# Side-chain replacements in a minibinder against a molybdopterin synthase sulfur carrier subunit

The binder covers a patch of strands and adjoining loops on the molybdopterin synthase sulfur carrier subunit of Streptomyces sp. I6, where hydrophobic side chains lie between acidic and basic ones. All structures and binding outcomes here are computed predictions, not laboratory measurements.

Target: MIMGTDVQVLYFGILREMYVQAREEHFSLASGATVADLVERIGERHPPFVPIRERIRIAVNEEFAASGHVLSTGDTVALIPRSPEDRTATAS

Starting binder, 77 residues: SLLDGINTKDFNGEEKKIMERVAKKVLDIAKEEGLSEKAARKLLRKTVHKQAAGYSKYKRIQMIFTLINLLEKVYAQ

Predicted starting complex, target first:
């Protein structure tokens, strides 16, 4: 068994409604993976996320985290739009 | 309402009542104890988890980050 880091990702606002169109996903990452590594993986799975990356802030276990933060298995990672409008945006 | 000025369209009436109760408690304590914005955010997280324990993790986190917007406005004044 290859040991890795398994995290849950939660999507809010325009991410949930438009760019990812899911409330949550699970990602398996390499051991030692960072928030930056996760963001790269999200962009690979959801190409529309890539151009709006800078409009999103990352929280790990409900605390805002820097791109270099190392993830642990069981972490919950929330992708929070920076703008209030983006936090609640809908396709309609 | 304490929620005036923040977008709550993702929440029903019962959820909004819980969020108002949480906001009032946190703001009252923050004022009484002179809490920093960071400390108030910690109190907010704890209070949501306690008072909205019957809701999903997703909904509780949604409440937390919506109410953080309120704290940012209060501490910006």
């Amino acid at each position: 068994m290859i040991m890795g880091t398994d995290v849950q990702v939660l999507y809010f606002g325009i991410l949930r409604e438009m760019y990812v169109q899911a409330r949550e996903e699970h990602f398996s990452l390499a051991s030692g993976a960072t928030v930056a590594d996760l963001v790269e993986r999200i962009g690979e799975r959801h190409p529309p996320f890539v151009p709006i990356r800078e409009r999103i802030r990352i929280a790990v276990n409900e605390e805002f985290a820097a791109s270099g933060h190392v993830l642990s298995t069981g972490d919950t990672v929330a992708l929070i739009p920076r703008s209030p409008e983006d936090r609640t945006a809908t396709a309609s | 309402s304490l929620l005036d000025g923040i977008n709550t369209k993702d929440f029903n009436g019962e959820e909004k009542k819980i969020m108002e109760r949480v906001a009032k408690k946190v703001l009252d304590i923050a004022k009484e104890e002179g809490l920093s914005e960071k400390a108030a955010r910690k109190l907010l997280r704890k209070t949501v988890h306690k008072q909205a324990a019957g809701y999903s993790k997703y909904k509780r986190i949604q409440m937390i980050f919506t109410l953080i917007n309120l704290l940012e406005k209060v501490y910006a004044q």

Each mutant carries one replacement and is compared with the template, the best design up to that point.

## The binder's third helix and preceding loop

Ser56 to Lys, applied to the starting binder, yields a much looser predicted complex. This loop serine has no steady target contact, and the mutant cannot be placed reliably. Contacts do not explain the loss, though a positive charge near the target's Arg23 may be unwelcome.

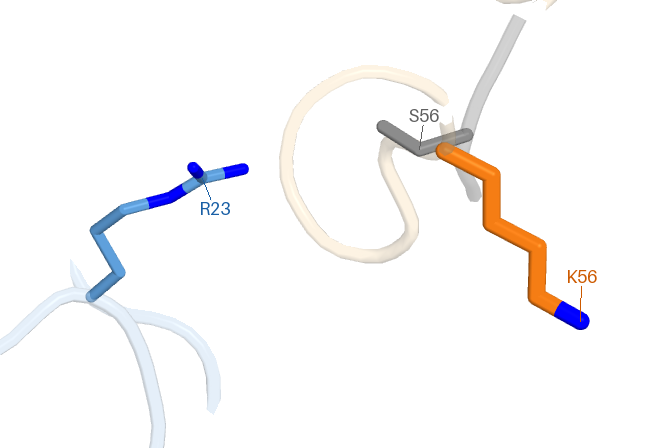
Ser56 to Lys, overlaid on the template's pose near target Arg23, with the old side chain gray, the new one orange and target residues blue. In every panel, a dashed line is a polar contact in that particular model; the text follows the consensus of the predictions, so the two can differ.

Glu72 to Ala greatly weakens predicted affinity. The glutamate only grazes the target's Arg87, yet without it the model finds no dependable pose. Its negative charge may matter beside this basic region, although so slight a contact cannot establish that.

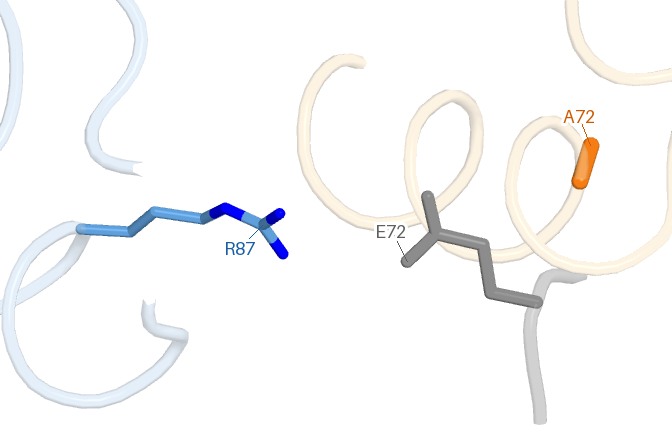
Glu72 to Ala, overlaid on the template's pose near target Arg87.

The outcome of Tyr58 to Gln is a large loss of computed binding. The tyrosine rests against the target's Leu10, Phe12 and Arg23 and hydrogen-bonds to Arg16 and the Tyr11 backbone. The mutant's pose is uncertain. Glutamine can form hydrogen bonds but presumably cannot supply the ring's broad packing surface.

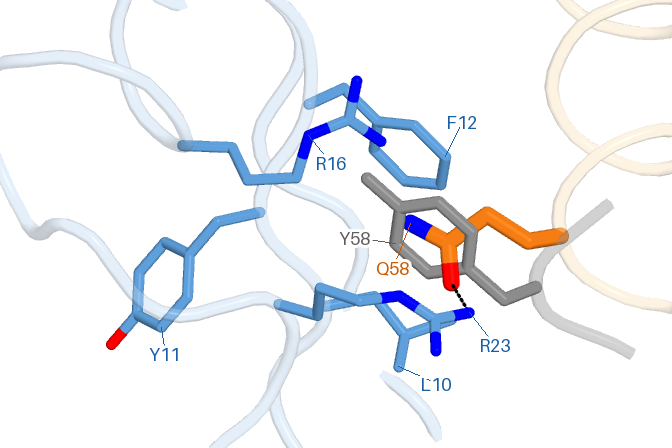
Tyr58 to Gln, with target Leu10, Tyr11, Phe12, Arg16 and Arg23.

With Phe65 changed to Tyr, the binder is predicted to hold the target less firmly. Phenylalanine lies against the target's Ala59, Glu62, Phe64 and Ile80, whereas tyrosine keeps only Phe64 and Ile80. The binder's Lys57 also loses its hydrogen bond to target Gln8. The added hydroxyl probably suits this largely nonpolar site poorly.

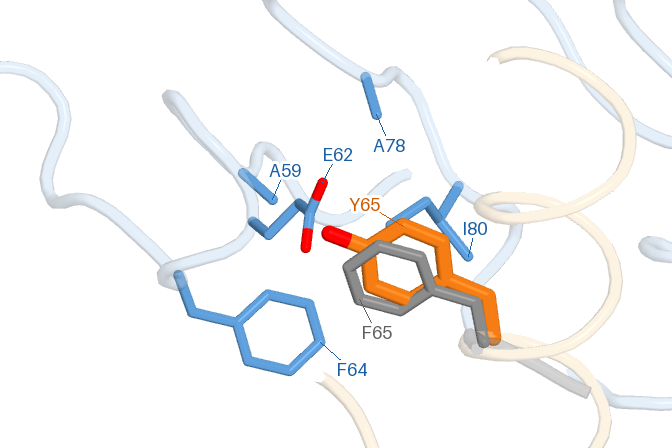
Phe65 to Tyr, with target Ala59, Glu62, Phe64, Ala78 and Ile80.

If Asn69 is replaced by Arg, predicted binding improves greatly. Asparagine merely brushes the target's Pro84 and Arg87. Arginine reaches the backbone of Pro81 and Arg82 and hydrogen-bonds there, despite the like charge of target Arg57 nearby. The binder's Tyr58 and Ile68 also gain packing on target Tyr11 and Phe64, respectively, while its Asn7 loses a hydrogen bond to target Thr88. A long, positive side chain appears to suit this loop. This mutant becomes the template.

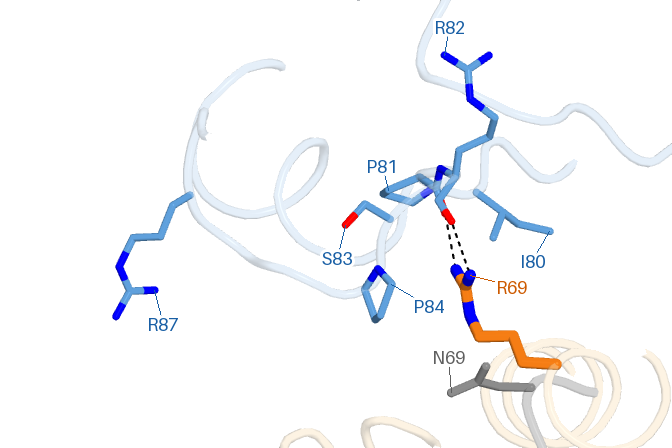
Asn69 to Arg, with target Ile80 through Pro84 and Arg87.

## Around the target's Glu62, Phe64 and Pro81

With His49 to Lys installed, the binder is expected to be inferior. Histidine, on the second helix, both packs against and hydrogen-bonds to the target's Glu62. Lysine makes no lasting contact despite its complementary charge, suggesting that the ring's fit matters more than charge here.

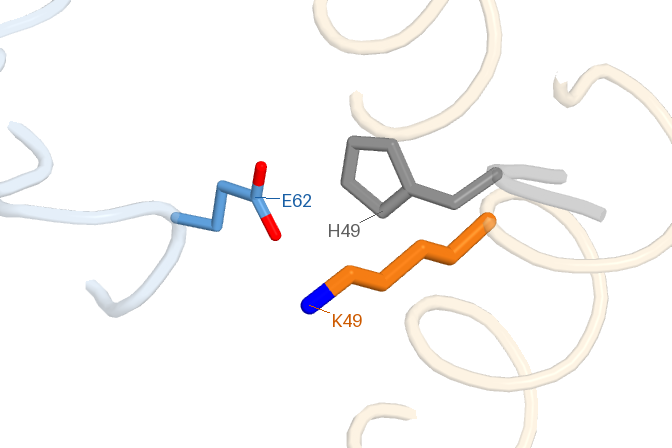
His49 to Lys, with target Glu62.

Phe65 to Tyr, now applied to the Arg69 template, yields a much looser binder in the model. This time tyrosine retains all of phenylalanine's partners and adds target Ala78, while the binder's Arg45 stops packing on target Glu63. Lost ring contacts therefore cannot explain both tyrosine mutants, but the cost of burying a hydroxyl could.

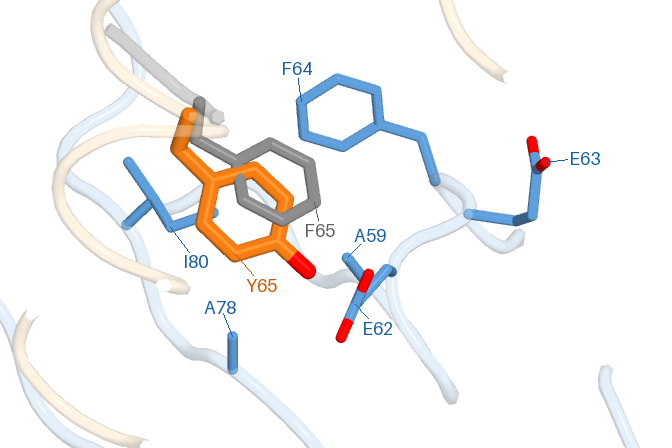
Phe65 to Tyr, with target Ala59, Glu62, Glu63, Phe64, Ala78 and Ile80.

Arg69 to Lys leaves predicted affinity about as it is. Lysine only skims the target's Pro81 and Ser83 and lacks arginine's backbone hydrogen bonds. Those bonds thus seem dispensable, and the length and charge shared by both residues may be what counts. The template keeps arginine.

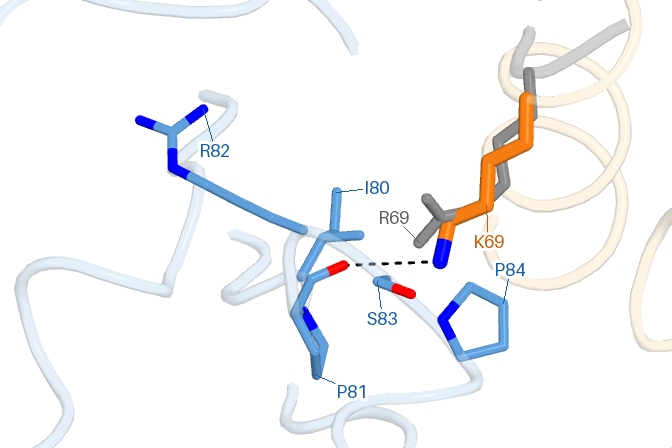
Arg69 to Lys, with target Ile80 through Pro84.

The outcome of Ile68 to Trp is a loss of modelled binding. Isoleucine touches the target's Phe64, and tryptophan extends to Glu62 as well. However, the binder's Phe65 gives up those same residues and gains target Phe12, while its Arg45 loses packing on target Glu63. The bulky indole seems to crowd a well-placed neighbour.

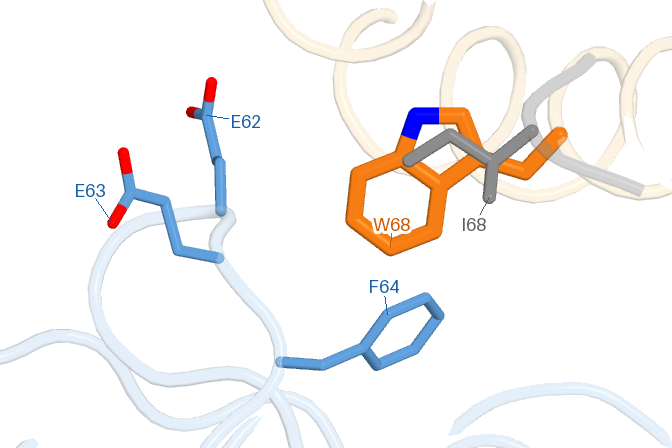
Ile68 to Trp, with target Glu62, Glu63 and Phe64.

With Arg45 changed to His, the binder is predicted to hold the target far less firmly. Arginine lies along the target's Glu62 and Glu63 and forms a salt bridge with the latter. Histidine packs on Glu62 and hydrogen-bonds to its backbone but leaves Glu63 unpaired. Shorter and mostly neutral, it probably complements this acidic loop poorly.

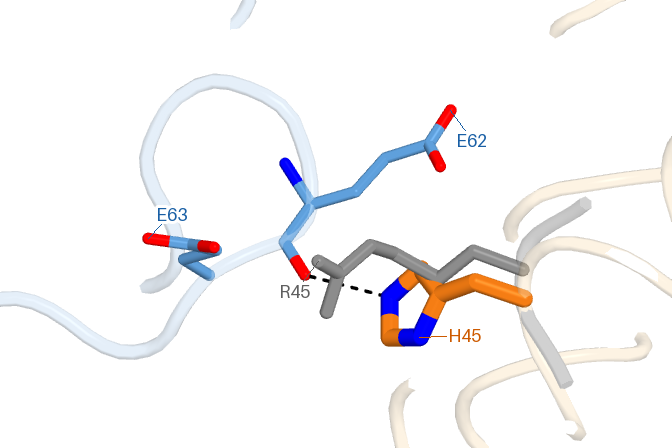
Arg45 to His, with target Glu62 and Glu63.

If Arg45 is instead replaced by Tyr, computed binding is again severely impaired. Tyrosine packs on target Glu62, but the Glu63 salt bridge disappears, as does the hold of the binder's His49 on Glu62. A new bridge from binder Arg69 to target Asp86 does not compensate. Both replacements point to a need for positive charge at position 45.

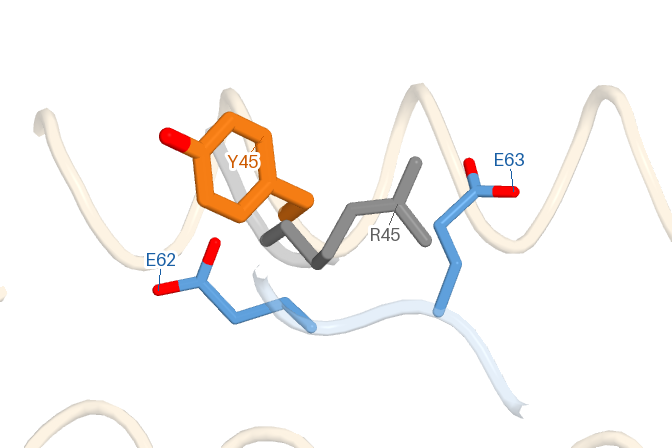
Arg45 to Tyr, with target Glu62 and Glu63.

With Phe65 to Val installed, the binder is expected to be far inferior. Of the ring's partners, valine reaches only target Ile80. The binder's Arg41 and Arg69 gain salt bridges to target Glu63 and Asp86, respectively, but these apparently cannot offset an underfilled hydrophobic site. Nonpolar character alone seems insufficient here.

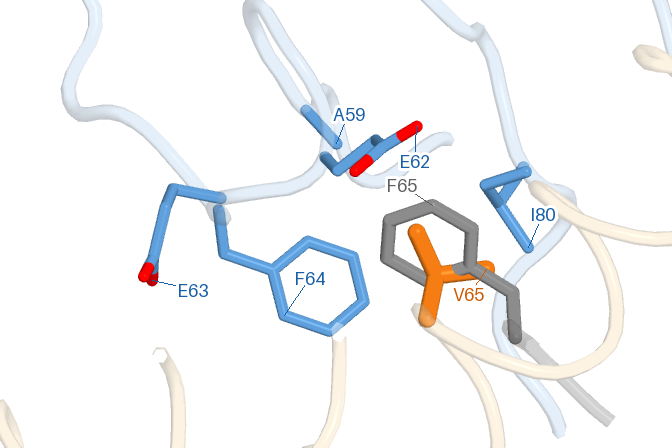
Phe65 to Val, with target Ala59, Glu62, Glu63, Phe64 and Ile80.

## The target's Phe12 region, its Pro81 loop and the binder's first helix

Gln62 to Glu, applied to the binder, yields a tighter predicted complex. Glutamate keeps glutamine's packing against the target's Phe12 and adds a salt bridge to its Arg16. The likely benefit is a complementary charge gained with almost no change of shape. This mutant, which also carries Arg69, becomes the template.

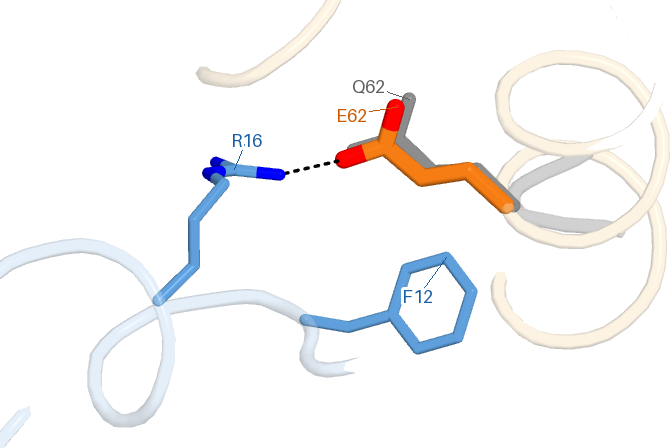
Binder Gln62 to Glu, with target Phe12 and Arg16.

Arg69 to Ala weakens predicted affinity. In this template, arginine hydrogen-bonds to the backbone of target Pro81 and Arg82 and also leans on Pro84. Alanine has no steady contact, consistent with a need for reach and charge.

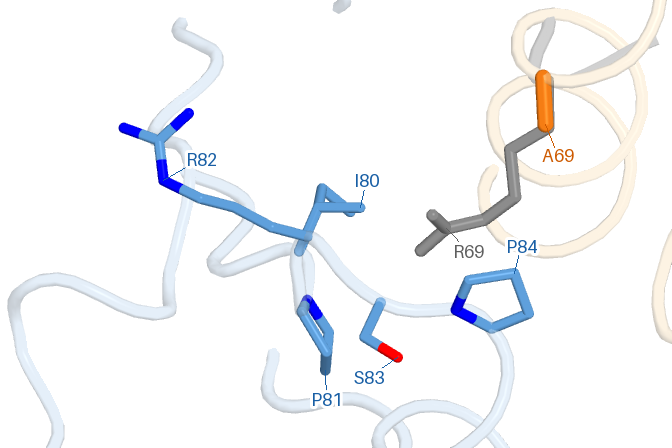
Arg69 to Ala, with target Ile80 through Pro84.

The outcome of Tyr58 to Val is a large drop in computed binding. Valine retains only target Leu10 among tyrosine's partners, and the binder shifts. Its Ile61 leaves target Phe12, its Lys57 loses the hydrogen bond to target Gln8, and its Lys59 approaches the similarly charged target Arg23. The tyrosine appears to help position the whole helix.

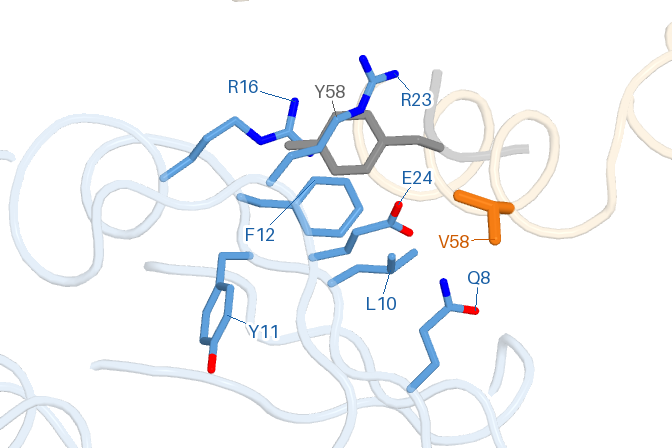
Tyr58 to Val, with target residues including Gln8, Leu10, Tyr11, Phe12, Arg16 and Arg23.

With Arg69 changed to Ser, the binder is predicted to hold the target far less firmly. Serine gives up the contacts with target Pro81, Arg82 and Pro84 and just grazes Arg87. Like asparagine and alanine, it is short and uncharged. The contacts do not explain why it costs more than alanine.

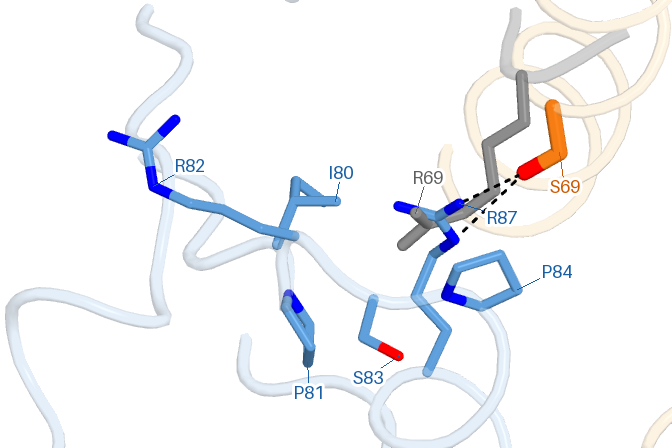
Arg69 to Ser, with target Ile80 through Pro84 and Arg87.

If Tyr58 is replaced by Arg, modelled binding is strongly impaired. Arginine still packs on target Phe12 and Arg23 and hydrogen-bonds to the backbone of Tyr11 and Arg23. However, it loses Leu10 and the hydrogen bond to Arg16, and it brings positive charge close to both target arginines. Repulsion probably compounds the loss of the ring.

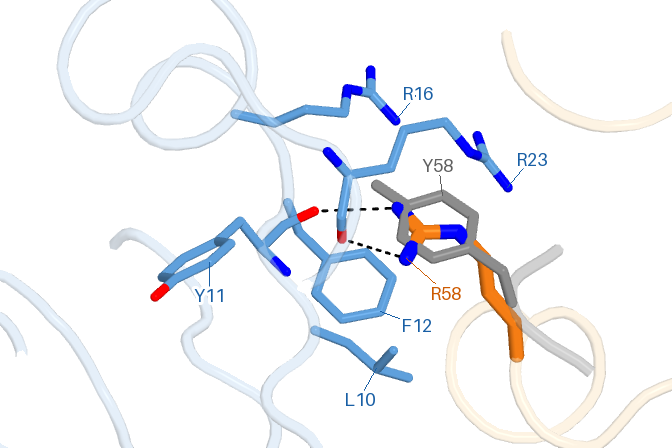
Tyr58 to Arg, with target Leu10, Tyr11, Phe12, Arg16 and Arg23.

With Lys24 to Arg installed, the binder is expected to be about equivalent. Neither side chain makes a steady target contact from this position on the first helix, and the charge is conserved. The template keeps lysine.

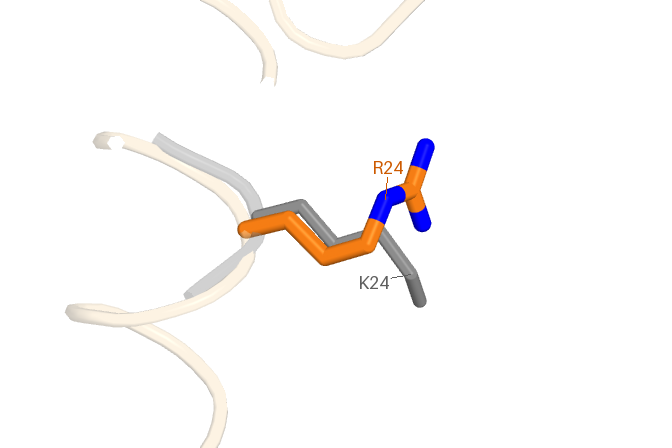
Lys24 to Arg, with no target residue close enough to draw.

## What the target asks of a binder

The best design carries Asn69 to Arg and Gln62 to Glu. Its interface is modelled confidently, and its predicted binding is far better than the starting binder's.

Final binder: SLLDGINTKDFNGEEKKIMERVAKKVLDIAKEEGLSEKAARKLLRKTVHKQAAGYSKYKRIEMIFTLIRLLEKVYAQ

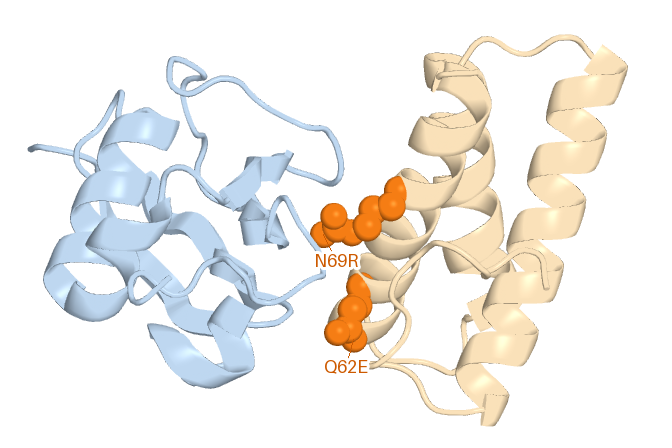
The final complex, with the target pale blue, the binder pale orange and the side chains that differ from the start as orange spheres.

The predictions favor aromatic anchors on the binder's third helix. Tyr58 supplies packing and hydrogen bonds around target Leu10, Phe12 and Arg16, while Phe65 fills the site by target Phe64 and Ile80. The binder's Lys57 and Ile61 add contacts but were not varied.

Around these anchors, the predictions favor matched polar groups. The binder's Arg45 and His49 engage the target's Glu63 and Glu62, respectively. Binder Glu62 joins Asp10 in pairing with target Arg16, and binder Glu72 bridges to target Arg57 in the final model. Position 69 does best with a long, basic side chain, either arginine or lysine, facing the target's Pro81 loop.

The predictions argue against shrinking either anchor, adding a hydroxyl at binder position 65, adding tryptophan's bulk at 68, placing positive charge at 56 or 58, trading His49 for lysine, and removing the charge at 45, 69 or 72. New contacts elsewhere do not make up for a disturbed anchor in these models.